The target was fumarase D from Citrobacter, in a sequence that may cover only one domain of the protein. The binding site lay across its helices and neighbouring loops, and the binder was a 124-residue nanobody (VHH). All structures and outcomes here were computed, and none was measured in an experiment.

Target sequence: MSLQDEVRAYEIYAEMCQIVGDAVFGMVAAGHETKKVAIADVLRTEILRKDKWDERQIQMMELAVKLLEE

Starting nanobody: QVQLQESGGGLVQAGGSLRLSCAASGRTSDIVTMGWFRQAPGKEREFVAAIRWRNGVTYDADSVKGRFAISRDNAKNTVYLQMNSLKPEDTAVYYCAADGGFILGFRPKHYDYWGQGTQVTVSS

Predicted complex (target, then binder):
Amino acid sequence: MSLQDEVRAYEIYAEMCQIVGDAVFGMVAAGHETKKVAIADVLRTEILRKDKWDERQIQMMELAVKLLEE
Amino acid sequence: QVQLQESGGGLVQAGGSLRLSCAASGRTSDIVTMGWFRQAPGKEREFVAAIRWRNGVTYDADSVKGRFAISRDNAKNTVYLQMNSLKPEDTAVYYCAADGGFILGFRPKHYDYWGQGTQVTVSS
């Protein structure tokens, strides 16, 4: 794996974490519980909003759902 | 459904102040975030400020930080934009926006509900 491949992989992971973190803080602000199932459900709802989020953001949400449900 | 109505726009001299209001009606319990955007002639609509409805945490664009303040009155279902130290560059139509999603967005496409806008003109 090249150095460029390692940097890209870390950037993808960091980007995914930012999306999940923002979702969790939004849920907390709304008084919503934040168990991993609830977070995954929120992300699944957002994944349907292709008018809001670009393909990369949707892909990051899909990856996060997979990790949360492991 | 959520309906938003802005008020408080007008003509003001540079250095002056203005307070915009946005009243929300309808299914206001669905609102998670409210905010203000603005659009100057020939420019794209840009983020100004947002507030998380239930806990009052605010977010400001760098261009207005220290000069504009977003606030809310939950009893009136109303959000305000206090604009101080106004500059000619602040001249724009100001739009109120609201969203029910939990992920905070800073672009117009991230907000589902919009007012019709109120004109703010800052003369030099």

Residues are numbered sequentially along each chain, not by an antibody scheme. At the start, the nanobody's CDR2 lay against target D22, A29 and A30, while CDR3 reached across to the target loop around K52. Each mutant was made from the baseline, the best design up to that point, and compared with it.

## F102V

Binder F102, in CDR3, packed against target G26, M27, A30, H32 and V42. Replacing it with valine gave a predicted loss, and the mutant could not be placed confidently on the target. Valine was probably too small to cover this broad, mostly nonpolar patch.

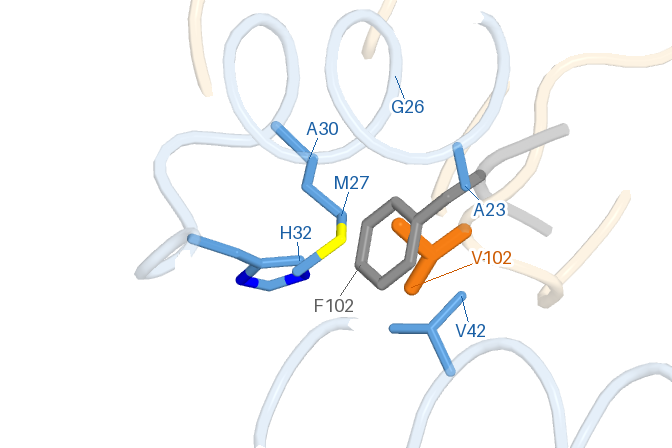
F102V beside target M27, H32 and V42, with the old side chain gray, the new one orange and target residues blue. Dashes in these pictures mark polar contacts in a single prediction; some don't hold up in repeat predictions, and the text doesn't count them.

## G101A + H110Q

In CDR3, G101 grazed target E46 and K52, while H110 lay against target K52 and W53 and hydrogen-bonded to the K52 backbone. The pair brought a predicted gain and became the baseline.

Q110 kept the packing and hydrogen-bonded to target Q57 instead, and A101 also brushed target W53. New salt bridges joined binder R107 to target D54 and binder D112 to target K52. At target D22, binder R52 traded its salt bridge for a backbone hydrogen bond, and binder L104 lost its hydrogen bond. The richer polar network may explain the gain, though neither mutation could be credited alone.

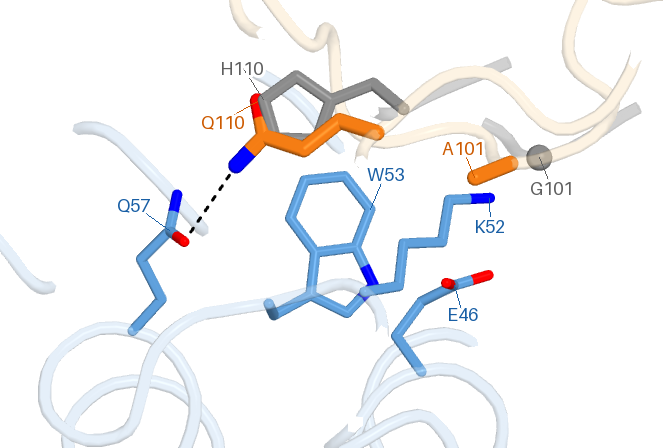
G101A + H110Q with target E46, K52, W53 and Q57.

## F102N

Asparagine replaced the F102 ring that covered the patch around target M27 and V42. The predicted loss was large, with no reliable binding mode. A small polar amide probably covered little of this surface and was costly to bury.

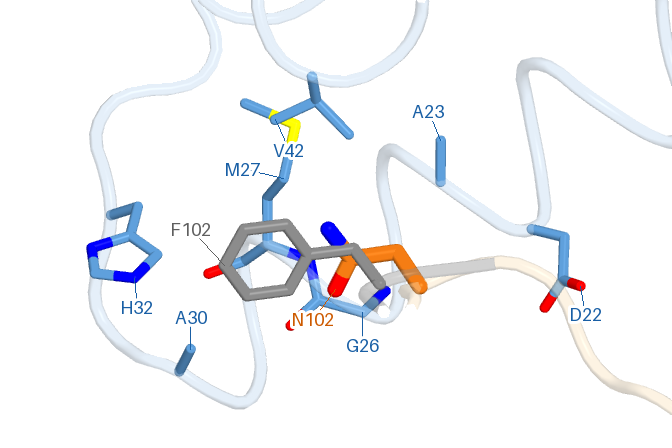
F102N near target G26, M27, A30 and V42.

## R54K + D112Q

R54 in CDR2 rested on target A29 and A30, and D112 in CDR3 formed salt bridges with target R49 and K52. Together the mutations produced a large predicted loss and left the pose uncertain. Lysine preserved a charge whereas glutamine removed one, making D112Q the likelier cause.

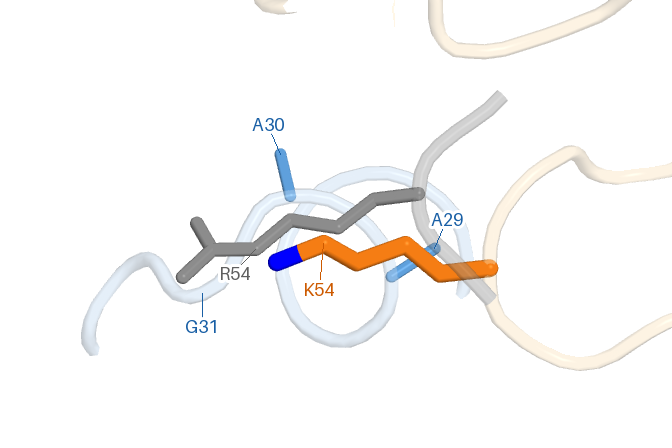
R54K beside target A29, A30 and G31.

## D99N + K109E

Both CDR3 residues met target K52, D99 through a salt bridge and K109 through packing. A large predicted loss followed, and no convincing complex emerged. Asparagine could not maintain the charge pair, and glutamate may have been repelled by target D51 and D54, but the effects were not separated.

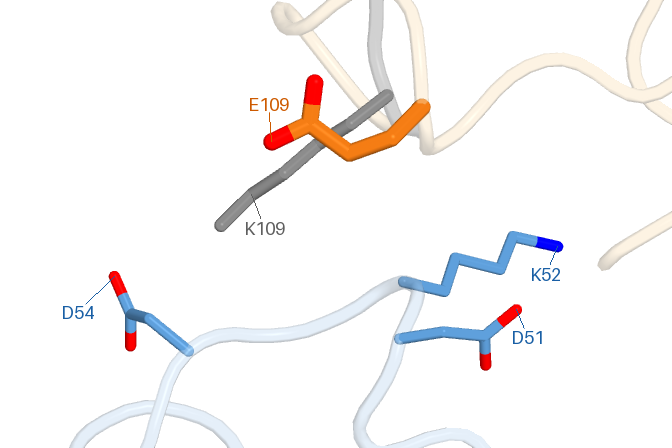
K109E near target D51, K52 and D54.

## F102T

Threonine took the place of F102 over target G26, M27, A30, H32 and V42. This was a large predicted loss, without a dependable pose. Threonine is about the size of valine but fared worse, suggesting that polarity added to the cost of losing the ring.

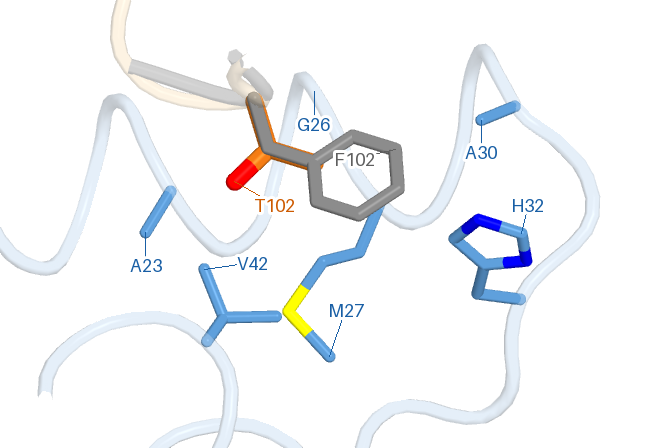
F102T facing target M27, A30, H32 and V42.

## D99Y + G105E

Binder D99 paired with target K52, and G105, also in CDR3, only skimmed target W53. The mutant showed a large predicted loss and could not be positioned with confidence. Both mutants lacking the acid at 99 had now fared badly, though each carried a second mutation. Here, replacing a flexible glycine could also have strained the loop.

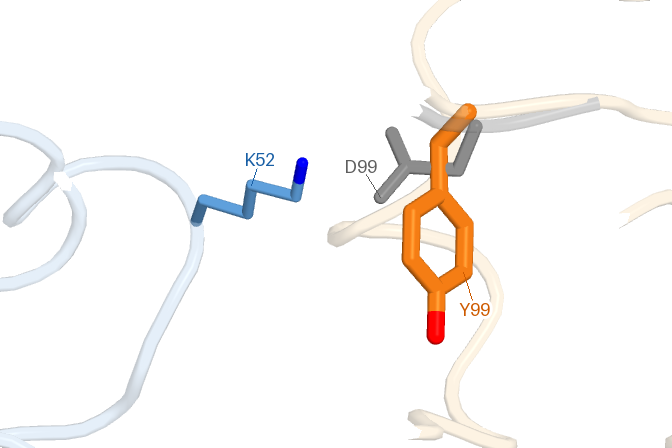
D99Y with target K52, the mutant laid onto the baseline's pose.

## D112Y

This mutation put tyrosine in place of the CDR3 aspartate that bridged target R49 and K52. The outcome was a predicted loss. Y112 made no consistent contact with the target, suggesting that the two basic residues were better served by a negative charge than by a ring.

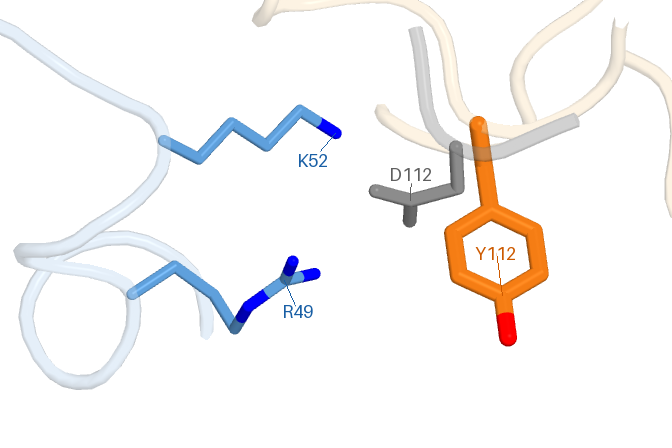
D112Y near target R49 and K52.

## K109F + D112R

Binder K109 lay against target K52, and binder D112 paired with target R49 and K52. Changing both led to a large predicted loss, with no trustworthy pose. Arginine at 112 would have faced two like charges, a plausible cause, although K109F may have contributed.

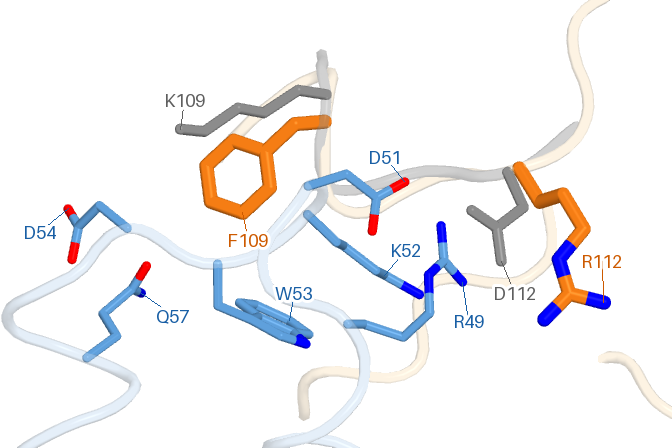
K109F + D112R near target R49, K52 and D54, the mutant laid onto the baseline's pose.

## A101G + Q110R

Binder A101 lightly touched target E46, K52 and W53, while binder Q110 packed against K52 and W53 and hydrogen-bonded to target Q57. The predicted loss was again large, and the binding mode was unresolved. Arginine may have been too long or too positive beside target K52, and glycine may have loosened CDR3.

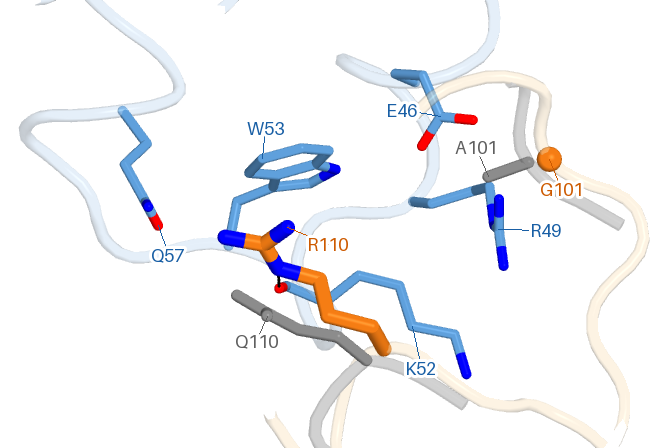
A101G + Q110R with target E46, R49, K52, W53 and Q57.

## R54F + N55W

In CDR2, R54 contacted target A29 and A30, and N55 contacted A29. Two aromatics here left the prediction essentially unchanged, so the baseline stayed. F54 kept the same partners, and W55 extended to target F25 and V28. Binder A101 settled against target W53, while binder I103 lost contact with target E46. This edge of the site seemed to accept bulk without rewarding it.

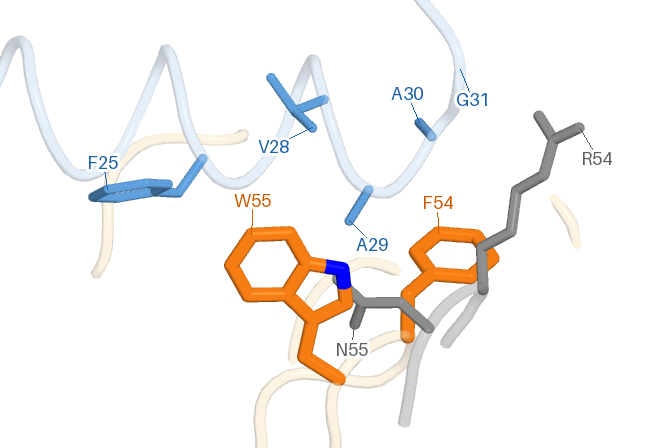
R54F + N55W against target F25, V28, A29 and A30.

## F102P

Proline replaced binder F102, whose ring stretched from target G26 to H32 and V42. It came out as a predicted loss.

P102 packed against target A23, G26, M27 and V42 but missed A30 and H32. Binder R52 and L104 regained their original bonds to target D22, and binder A101 packed against target E46, yet this did not compensate. Like valine, proline cost less than the polar replacements, consistent with a patch favouring a large hydrophobic group.

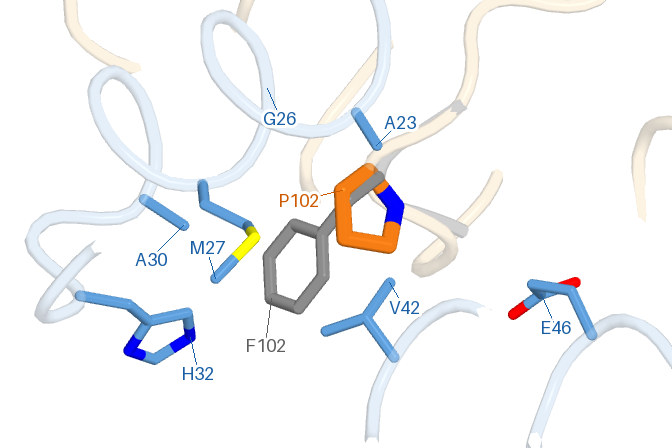
F102P among target A23, G26, M27, A30, H32 and V42.

## R54K + R107K

R54 in CDR2 lay on target A29 and A30, and R107 in CDR3 formed a salt bridge with target D54. The two lysines yielded a predicted gain and were carried forward.

K107 kept the salt bridge and also packed against target D54, while binder K54 touched only target A29. Binder A101 gained packing with target W53 and binder I103 with target I19, whereas binder N55 left target A29. A closer fit of CDR3 may have helped, but neither mutation was isolated. The result also pointed to D112Q as the problem in R54K + D112Q.

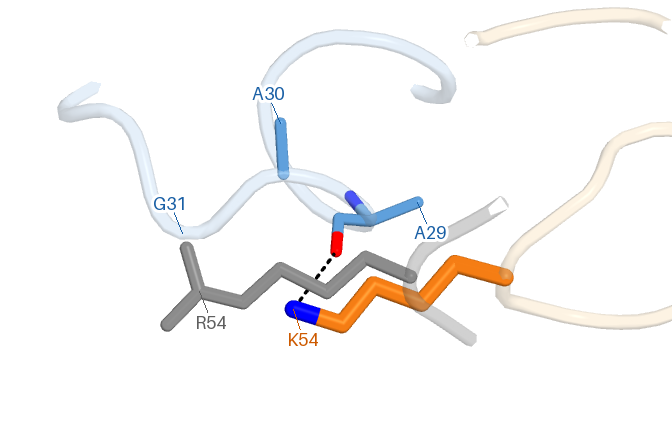
R54K next to target A29, A30 and G31.

## I103V

I103 in CDR3 sat among target I19, L43, E46, W53 and M61. Shortening it by one carbon gave a large predicted gain, and this mutant became the baseline.

V103 retained only target E46, W53 and M61. Binder N55 returned to target A29, and binder A101 eased away from target W53. The contacts alone did not explain the gain, though isoleucine may have been slightly too big for the pocket.

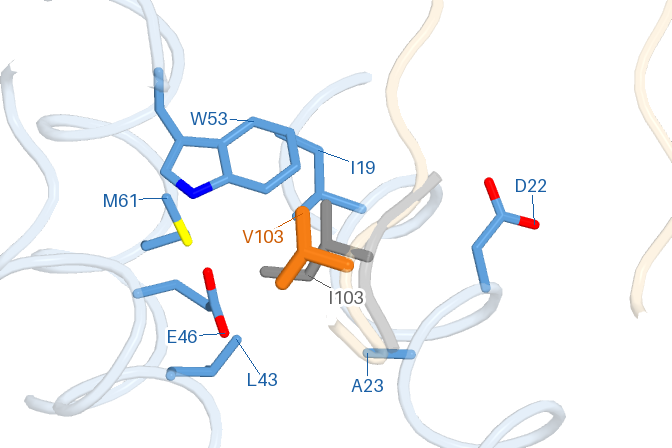
I103V among target I19, L43, E46, W53 and M61.

## L104M

Methionine replaced the CDR3 leucine that rested against target D22. There was no appreciable predicted change, and leucine was retained. M104 made the same contact, and binder A101 packed against target W53. Either nonpolar side chain appeared adequate here.

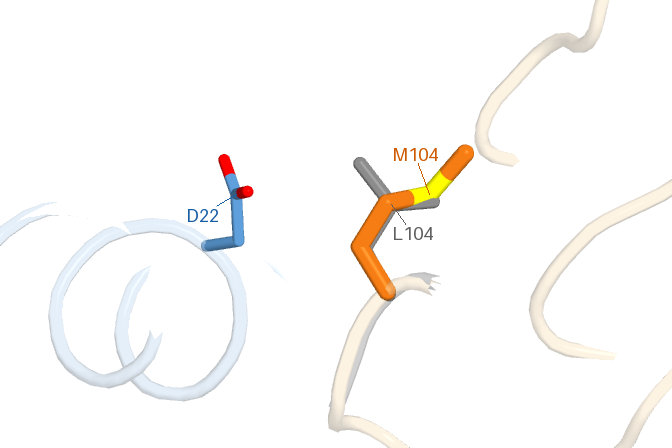
L104M beside target D22.

## Q110D

Binder Q110 packed against target K52 and W53 and hydrogen-bonded to target Q57. Aspartate caused a large predicted loss. D110 kept only the W53 contact, and binder K109 lost a salt bridge it had by then formed with target D54. The shorter side chain probably could not reach Q57, and its charge may have been unwelcome near target D54.

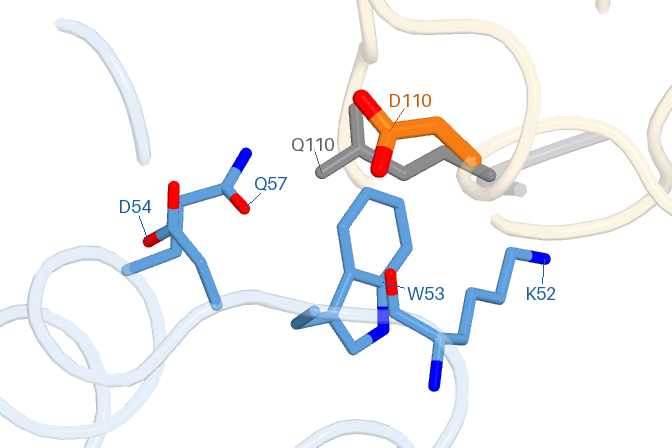
Q110D with target K52, W53, D54 and Q57.

## A101G + Q110H

This mutant restored the starting residues at binder A101, which grazed target E46, K52 and W53, and binder Q110, which lay on K52 and W53 and bonded to target Q57. The reversal was a large predicted loss.

H110 kept the packing but hydrogen-bonded to the target K52 backbone instead, and G101 no longer reached target W53. Binder V103 picked up target A23, but salt bridges disappeared from binder K107 and K109 to target D54 and from binder D112 to target K52. The A101 and Q110 pair thus seemed to support the surrounding charge network.

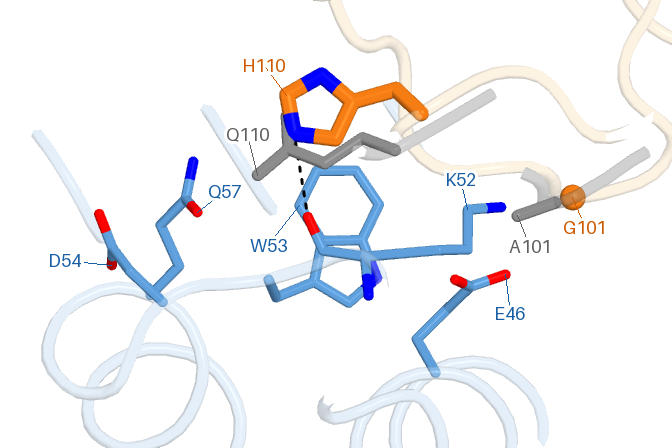
A101G + Q110H with target E46, K52, W53, D54 and Q57.

## N55L

N55 in CDR2 touched target A29. With leucine there, the prediction was about level, and the baseline was kept. L55 added contact with target F25, and binder A101 packed against target W53. As with tryptophan, extra nonpolar contact at this edge brought no evident benefit.

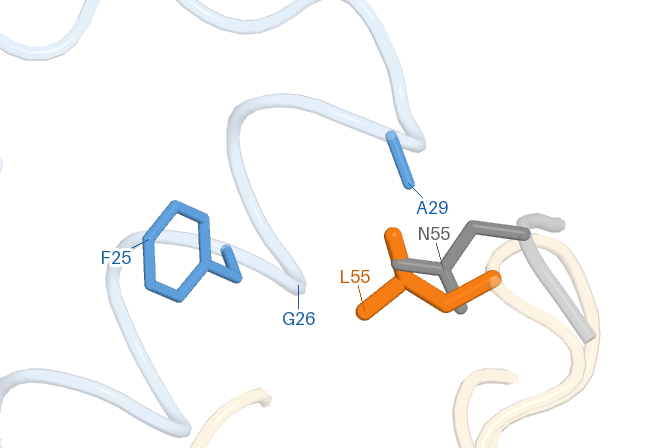
N55L near target F25, G26 and A29.

## The final design

The best design was the baseline established by I103V, carrying R54K + G101A + I103V + R107K + H110Q. It showed a large predicted gain over the start and had a confidently modelled interface.

Final nanobody: QVQLQESGGGLVQAGGSLRLSCAASGRTSDIVTMGWFRQAPGKEREFVAAIRWKNGVTYDADSVKGRFAISRDNAKNTVYLQMNSLKPEDTAVYYCAADGAFVLGFKPKQYDYWGQGTQVTVSS

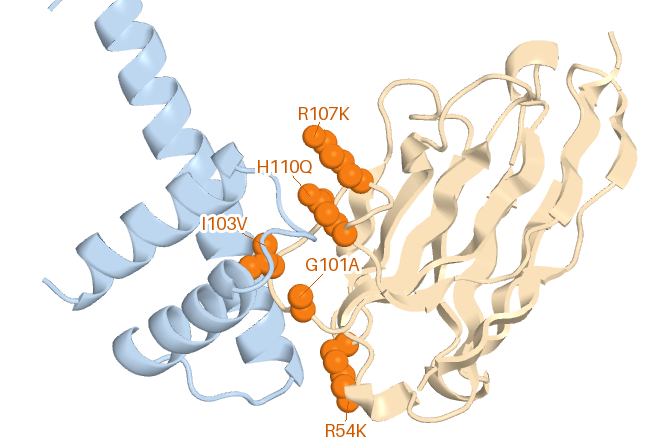
The final complex, with the target pale blue, the binder pale orange and side chains that differ from the start as orange spheres.

## What the target wants

The predictions favoured an interface carried by CDR3. Binder position 102 needed a large hydrophobic side chain over target G26, M27, A30, H32 and V42, and nothing tried matched phenylalanine. At binder 103, valine suited the pocket by target W53 and M61 better than isoleucine.

Around the target's charged loop, the predictions favoured acids at binder 99 and 112 facing target K52 and R49, and lysines at binder 107 and 109 facing target D54. Of these, only position 112 was tested alone. Neutral glutamine at binder 110, accompanied by alanine at 101, reached target Q57 and appeared to hold this network together.

Binder 54, 55 and 104 tolerated the substitutions tried, but bulkier or more hydrophobic residues there added no predicted benefit. The changes to avoid were small or polar residues at 102, removal or reversal of the paired charges, aspartate at 110, and glycine at 101 combined with histidine or arginine at 110.